The target is the RQC P-site tRNA stabilizing factor from Bacillota.

Target sequence: MRLDKYLKTARILKRREAAKELALQSRIWINDRIAKPSSEVHIGDQIRIRFGYRLLEIQVMDIQKQVSKQNAQTLFEVIKEEKIDEED

Starting nanobody, numbered sequentially along the chain: QVQLQESGGGLVQAGGSLRLSCAASGNTSSINLTGWYRQAPGKERELVASIYRNGNTNYADSVKGRFTISRDNAKNTVYLQMNSLKPEDTAVYYCAADEALIPILGGPNGVGYDYWGQGTQVTVSS

Backbone model:
């Protein structure tokens, strides 16, 4: 599944356009490699997302084409969130 | 729709404690992130603490070790236990909640939670 679709479907981001923009700005990593909106996501992948001065790390637990808002949490596990000082 | 109502603010002496409550009502099963923010007069609103649906938490450096965020799922309520309060903690405290894990409406600079409470005043006297 495309990265931008996965992040929207899992309710990690509200809009697919937000996921696409963050990826195009080199703000998303899959397994320590900078990702594109079209990058393929696999179960077990580590995804890091930078937004502002914060970094969220999640692990992909499952991939589904559609999921309810209430069940979207089953698609990932939050590993950590940390503050990043001043760096882009 | 979700409504958030804060309570537990007030006046307290430095070194004292307060417990803030954020009671959520409505379609609360879709909430993935709840946070406490504060705004002192003349300052920007800042994150104090947040809790994800899975229980992971995050704290501002200025409150680590003094404040604890927790959740009671049976009451749909998120708490902020504030210990060892300082005059610098004086602010209006806001509860915020979001249906997404990252509260961005669009673009990397557009931070916004779906739902906000009206705020509760915390005043810490020296």
């Amino acid at each position: 599944m495309r990265l931008d679709k996965y992040l929207k479907t899992a309710r990690i981001l509200k809009r697919r356009e937000a996921a696409k923009e963050l990826a195009l700005q080199s703000r998303i990593w899959i397994n320590d490699r900078i990702a594109k909106p079209s990058s393929e996501v696999h179960i077990g992948d580590q995804i890091r997302i930078r937004f502002g001065y914060r970094l969220l790390e999640i692990q992909v637990m499952d991939i589904q084409k559609q999921v309810s808002k209430q069940n979207a949490q089953t698609l990932f596990e939050v590993i950590k969130e940390e503050k990043i000082d001043e760096e882009d | 729709q979700v409504q958030l109502q804060e309570s537990g603010g007030g006046l307290v002496q430095a070194g004292g404690s307060l417990r803030l409550s954020c009671a959520a009502s409505g379609n609360t099963s879709s909430i993935n992130l709840t946070g406490w923010y504060r705004q002192a007069p003349g300052k920007e609103r800042e994150l104090v603490a947040s809790i994800y649906r899975n229980g992971n938490t995050n704290y501002a450096d200025s409150v680590k070790g003094r404040f604890t965020i927790s959740r009671d799922n049976a009451k749909n309520t998120v708490y902020l236990q504030m210990n060892s309060l300082k005059p610098e903690d004086t602010a209006v405290y806001y509860c915020a909640a979001d249906e997404a894990l990252i509260p961005i409406l669009g673009g990397p600079n557009g931070v916004g939670y779906d739902y906000w409470g009206q705020g509760t005043q915390v005043t810490v006297s020296s």

Every structure and every effect on binding described here comes from computation, not experiment.

## Candidate 1

The starting nanobody, our first template, receives Asp98 to Gly, Ile102 to Pro and Gly107 to Arg, all in CDR3. Asp98 forms a salt bridge with target Lys14, and the Gly107 backbone hydrogen-bonds to target Glu21. Ile102 pairs backbones with target Ile12 and nestles against the target's hydrophobic Leu13, Ile49, Phe51 and Leu56.

The predicted consequence is weaker binding, with no reliable pose. Proline lacks an amide hydrogen and may disrupt the backbone pairing, though any of the three mutations could contribute.

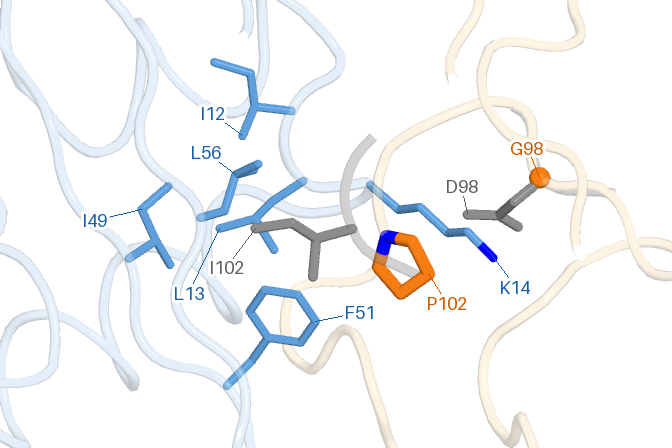
Ile102 to Pro and Asp98 to Gly on the template's pose, with old side chains gray, new ones orange and target residues, including Ile12 and Lys14, blue. Throughout, dashed lines are the polar contacts of just the one model drawn; some don't hold up in repeat predictions, and the text doesn't count them.

## Candidate 2

Glu99 to Thr, Ala100 to Tyr and Ile102 to Leu alter, respectively, a salt bridge to target Lys69, packing against target Leu13 and Lys14, and the hydrophobic contact just described.

Together they are predicted to be detrimental. The pose is uncertain; tyrosine may be too large for alanine's place.

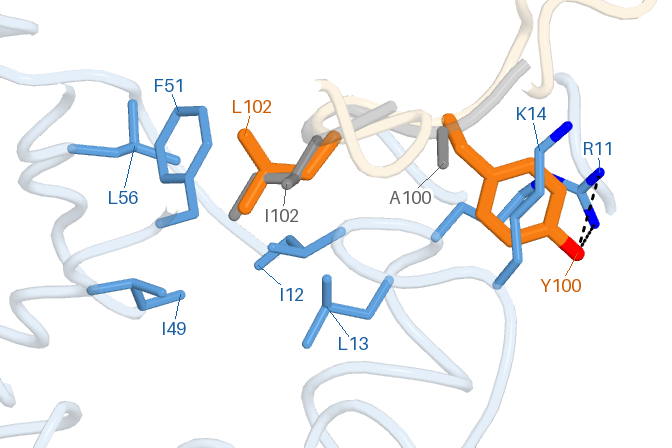
Ile102 to Leu and Ala100 to Tyr near target Leu13, Lys14 and Phe51.

## Candidate 3

Leu105 to Gln and Gly112 to Glu change two CDR3 neighbours of target Lys14: the leucine rests against it, and the glycine backbone hydrogen-bonds to it.

Modelled binding remains comparable, and the template stays. Gln105 only grazes target Phe51, as Glu112 does Lys14, suggesting that the old contacts are dispensable.

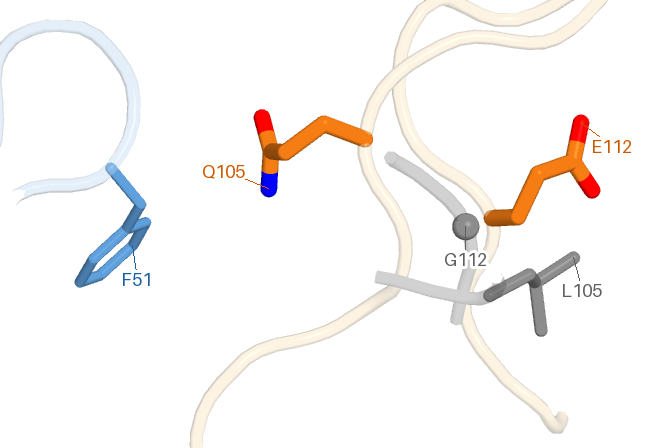
Leu105 to Gln and Gly112 to Glu with target Phe51, the template overlaid on the new pose.

## Candidate 4

Ala100 to Ser adds a hydroxyl beside target Leu13 and Lys14, while Pro103 to Asn replaces a residue with no lasting target contact.

Predicted affinity falls below the template's, and no clear pose emerges. Burying a polar group or loosening the loop could be responsible.

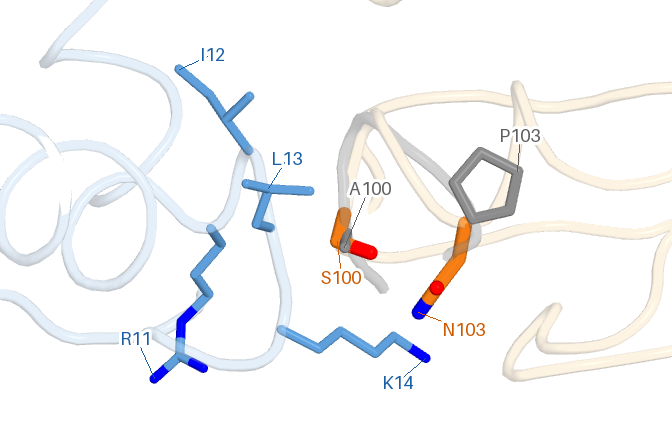
Ala100 to Ser and Pro103 to Asn beside target Arg11 through Lys14.

## Candidate 5

Ile102 to Asp changes the residue on the target's hydrophobic patch, and Gly112 to Asn changes a backbone partner of target Lys14.

In the model, binding worsens and the pose is unresolved. Stripping water from a carboxylate among nonpolar side chains is probably costly.

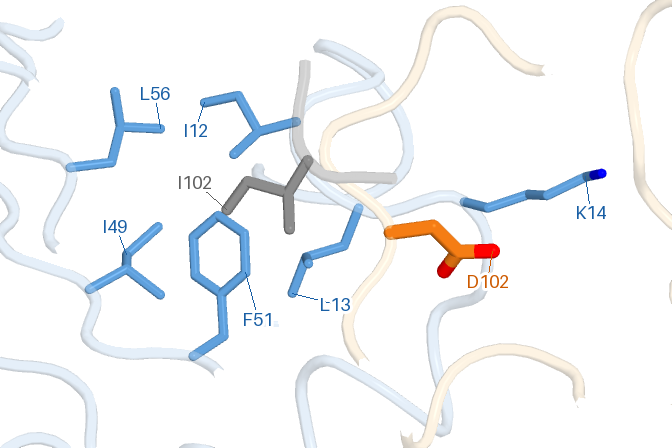
Ile102 to Asp among target Leu13, Ile49, Phe51 and Leu56.

## Candidate 6

Asn32 to Gln lengthens a CDR1 residue that brushes target Arg11 and Gln73. Asp114 to Ser replaces a CDR3 residue salt-bridged to target Lys14.

The pair is predicted to be highly beneficial, and this candidate becomes the template. Gln32 lightly touches target Gln73 and Phe76, Ser114 hydrogen-bonds to Lys14, and binder Leu105 gains packing against target Ala18. These modest changes do not explain so large a gain.

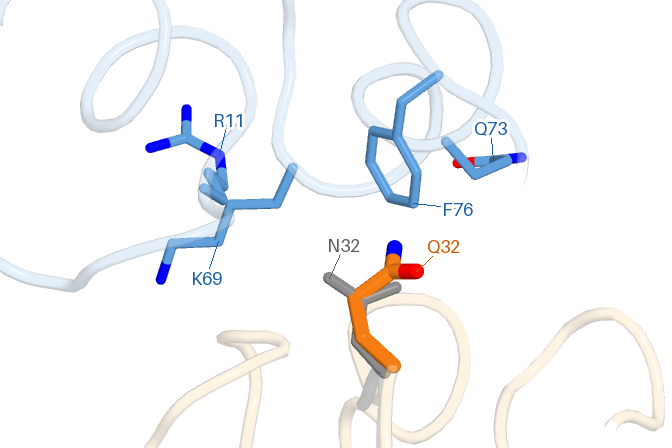
Asn32 to Gln near target Arg11, Gln73 and Phe76.

## Candidate 7

Leu101 to Ile comes with Pro103 to Gly. Leu101 makes backbone hydrogen bonds with target Arg11 and Ile12 and lies against target Ile12, Leu56, Phe76 and Val78; Pro103 skims target Lys14.

Computed binding deteriorates. The pose shifts, rearranging CDR1 and CDR2 contacts, and Ile101 loses the Ile12 hydrogen bond and the Val78 packing. Branching nearer the backbone may fit poorly here, or glycine may slacken the loop.

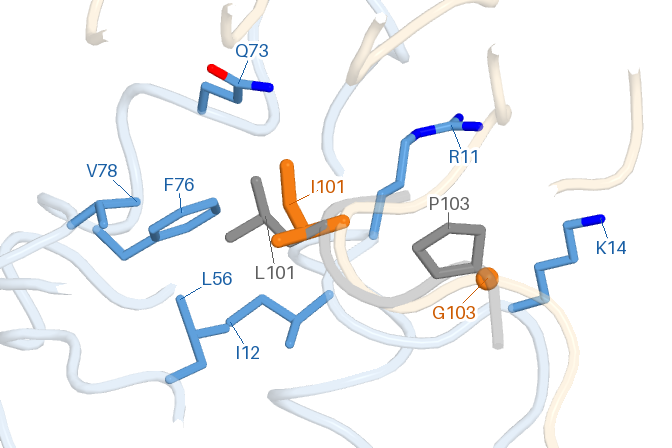
Leu101 to Ile and Pro103 to Gly with target Ile12, Phe76 and Val78.

## Candidate 8

Asn58 to Arg replaces a CDR2 residue hydrogen-bonded to target Glu81, and Ile102 to Leu reshapes the side chain on the hydrophobic patch.

Expected affinity drops far below the template's. With no dependable pose, contacts cannot show which mutation is responsible.

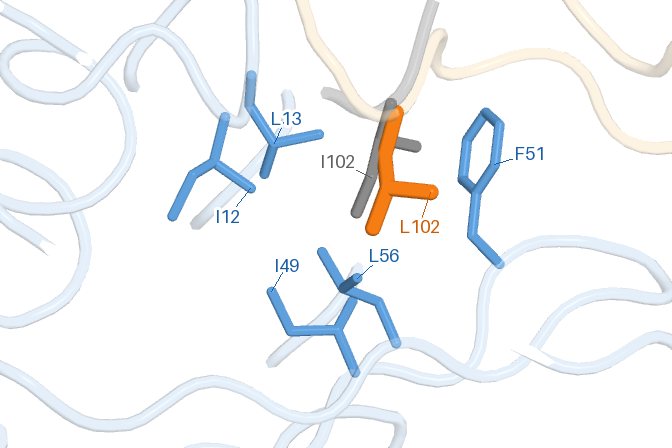
Ile102 to Leu beside target Leu13, Ile49 and Phe51.

## Candidate 9

Next come Asn56 to Val and Gly112 to Asp. In CDR2, Asn56 touches target Val78 and hydrogen-bonds to the backbone of target Ile79; Gly112 still bonds to target Lys14.

The predicted result is better binding, and both mutations enter the template. Val56 lies against target Val78, Ile79 and Lys80, while Asp112 has no stable partner. Nonpolar packing along this strand plausibly outweighs the lost hydrogen bonds, although neither mutation is tested alone.

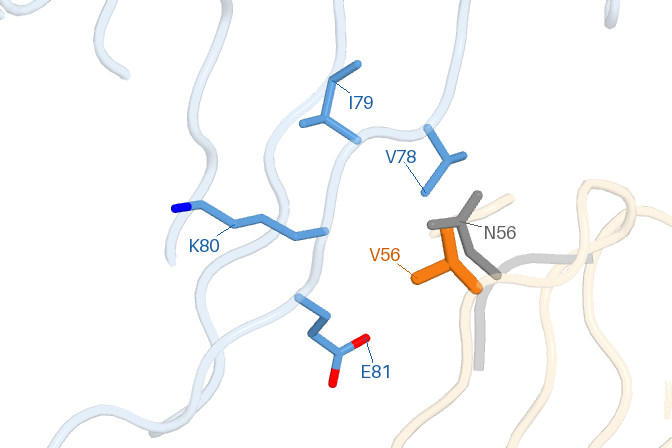
Asn56 to Val along target Val78 through Glu81.

## Candidate 10

Pro103 to Asp and Tyr113 to Asp change two CDR3 residues without persistent target contacts.

On this template they are predicted to be detrimental, even though Asp113 gains packing and a backbone hydrogen bond with target Lys14. The contacts do not explain the loss; the old residues may support the loop's shape.

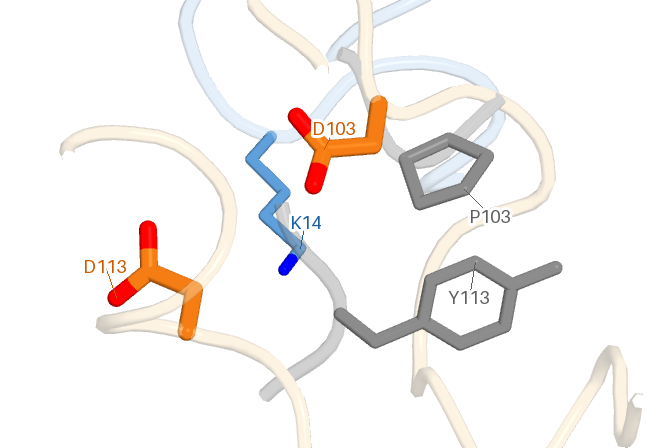
Tyr113 to Asp and Pro103 to Asp with target Lys14, the template overlaid on the new pose.

## Candidate 11

This candidate combines Tyr52 to Phe, Asn58 to Leu and Ser114 to Asp. Tyr52 and Asn58 both touch and hydrogen-bond to target Glu81, Tyr52 also meets target Leu56 and Val78, and Ser114 now just reaches target Lys14.

Modelled binding improves, and all three carry forward. Phe52 keeps the ring's packing, Leu58 spreads across target Arg54, Glu81, Glu82 and Lys83, and Asp114 restores its salt bridge. Binder Ser50 also gains a hydrogen bond to target Arg54. Long charged side chains have nonpolar stems, which may explain why leucine suits this surface.

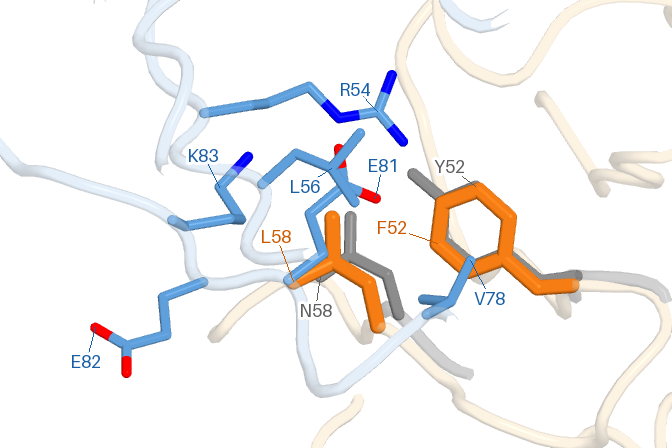
Tyr52 to Phe and Asn58 to Leu with target Arg54, Leu56 and Glu81.

## Candidate 12

Ile102 to His puts a polar ring at the hydrophobic patch, and Asp114 to Gly removes a salt bridge to target Lys14.

Predicted affinity is greatly diminished, and the nanobody cannot be placed reliably. Poor fit and lost charge pairing may both contribute.

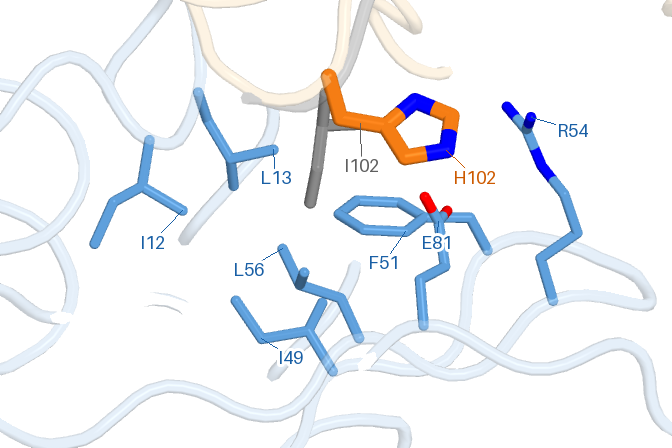
Ile102 to His near target Leu13, Phe51 and Leu56.

## Candidate 13

Ile102 to Leu, at the same patch, is paired with Asp112 to Gly, reverting a residue in marginal contact with target Lys14.

The computed consequence is weaker binding. Leu102 keeps isoleucine's partners and Gly112 regains its backbone bond, but binder Ser50 and Leu105 lose contact with target Arg54 and Phe51, respectively. Leucine's shape may subtly alter how the nanobody sits.

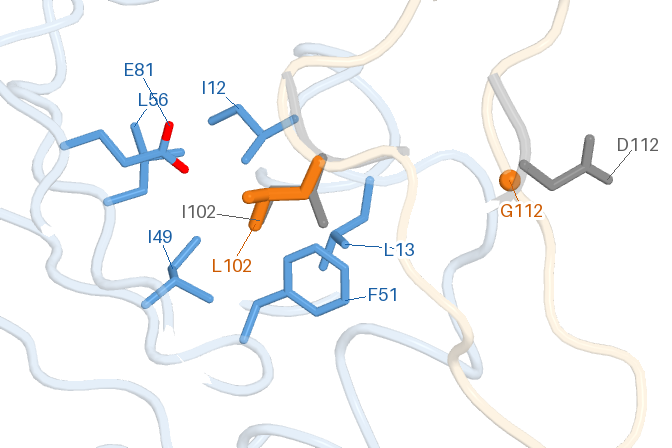
Ile102 to Leu and Asp112 to Gly with target Leu13, Phe51 and Leu56.

## Candidate 14

Asn54 to Tyr now accompanies Ile102 to Leu. In CDR2, Asn54 hydrogen-bonds to target Glu77 and the backbone of target Val78.

The combination is predicted to be severely detrimental, leaving no trustworthy pose. Tyrosine probably cannot reproduce the small amide's bonds, adding to any cost of Leu102.

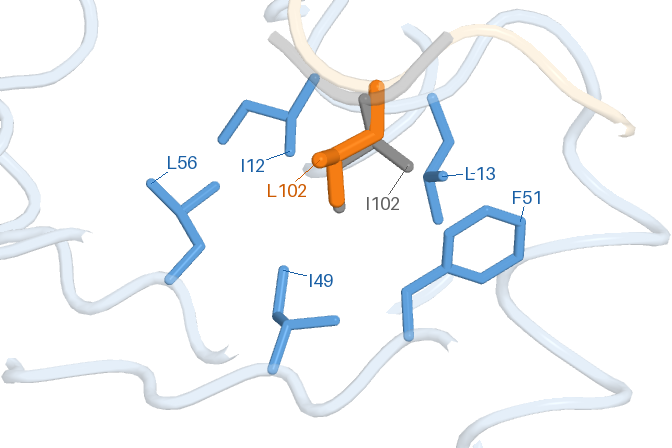
Ile102 to Leu against target Ile12, Ile49 and Phe51.

## Candidate 15

Gln32 to Asn and Leu58 to Asn restore two starting residues. Gln32 brushes target Lys69, Gln73 and Phe76, while Leu58 covers target Arg54 and Glu81 through Lys83.

Modelled binding deteriorates. Asn32 makes only faint contact, Asn58 hydrogen-bonds to target Arg54 and Glu81, and binder Ser50 loses its bond. As in candidate 11, packing at position 58 seems worth more than hydrogen bonding, though position 32 may also matter.

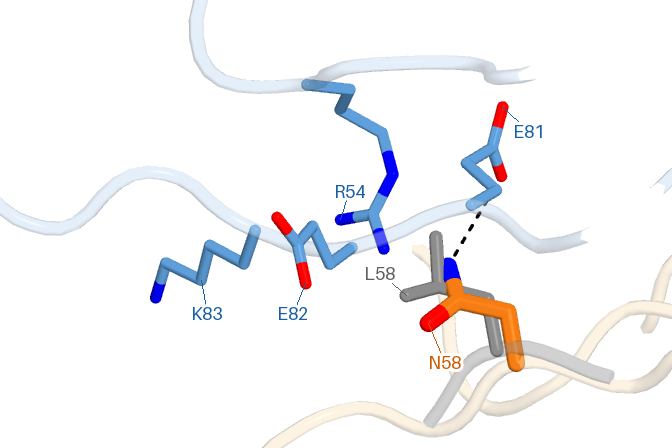
Leu58 to Asn beside target Arg54 and Glu81 through Lys83.

## Candidate 16

Ser29 to Tyr enlarges a CDR1 residue that grazes target Gln70, and Ile102 to Val shortens the side chain on the hydrophobic patch.

Predicted affinity is retained, and the template is unchanged. Tyr29 finds no steady partner, while Val102 keeps the backbone bond and packs against only target Leu13 and Phe51. Valine shares isoleucine's beta-branching, which may matter more here than size.

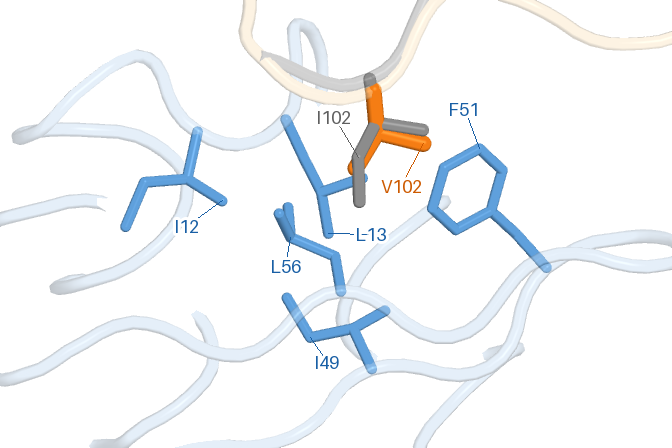
Ile102 to Val among target Leu13, Ile49, Phe51 and Leu56.

## Candidate 17

Leu58 to Thr shrinks the residue covering target Arg54 and Glu81 through Lys83. Leu101 to Phe enlarges the one against target Ile12, Leu56, Phe76 and Val78.

Binding is predicted to worsen sharply, with no settled pose. Crowding by the ring and lost packing at position 58 are both plausible causes.

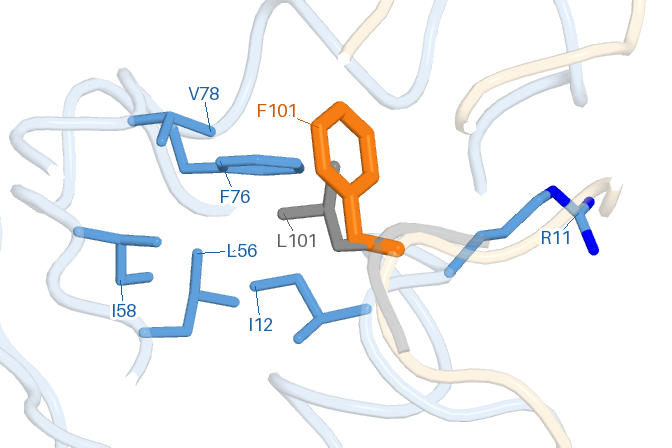
Leu101 to Phe near target Ile12, Leu56, Phe76 and Val78.

## What the predictions favor

The best design is candidate 11, predicted to bind far better than the starting nanobody. It carries Asn32 to Gln, Tyr52 to Phe, Asn56 to Val, Asn58 to Leu and Gly112 to Asp.

Final sequence: QVQLQESGGGLVQAGGSLRLSCAASGNTSSIQLTGWYRQAPGKERELVASIFRNGVTLYADSVKGRFTISRDNAKNTVYLQMNSLKPEDTAVYYCAADEALIPILGGPNGVDYDYWGQGTQVTVSS

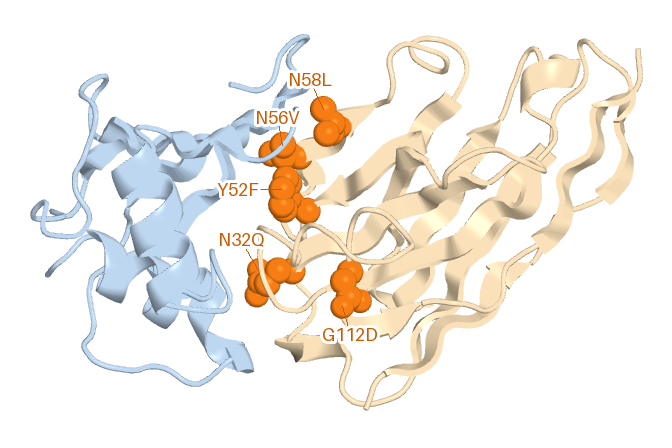
The final complex, with the target pale blue, the binder pale orange and side chains that differ from the start as orange spheres.

The predictions favor an aliphatic CDR3 core whose backbone pairs with target Arg11 and Ile12: leucine at binder position 101, and isoleucine, or perhaps valine, at 102. Around it sit a small Ala100 and acidic residues, with Asp98 and Asp114 meeting target Lys14 and Glu99 meeting target Lys69. Serine also appears acceptable at 114.

In CDR2, they favor nonpolar Phe52, Val56 and Leu58 along the target strand from Val78 to Lys83, with binder Asn54 supplying hydrogen bonds. In CDR1, Gln32 accompanies better predicted binding for unclear reasons.

Candidates fare worse with leucine, proline or polar residues at 102, with replacements for Asn54, Ala100 or Leu101, and without Pro103, despite its scant target contact. Because every candidate combines mutations, these preferences for single positions remain inferences.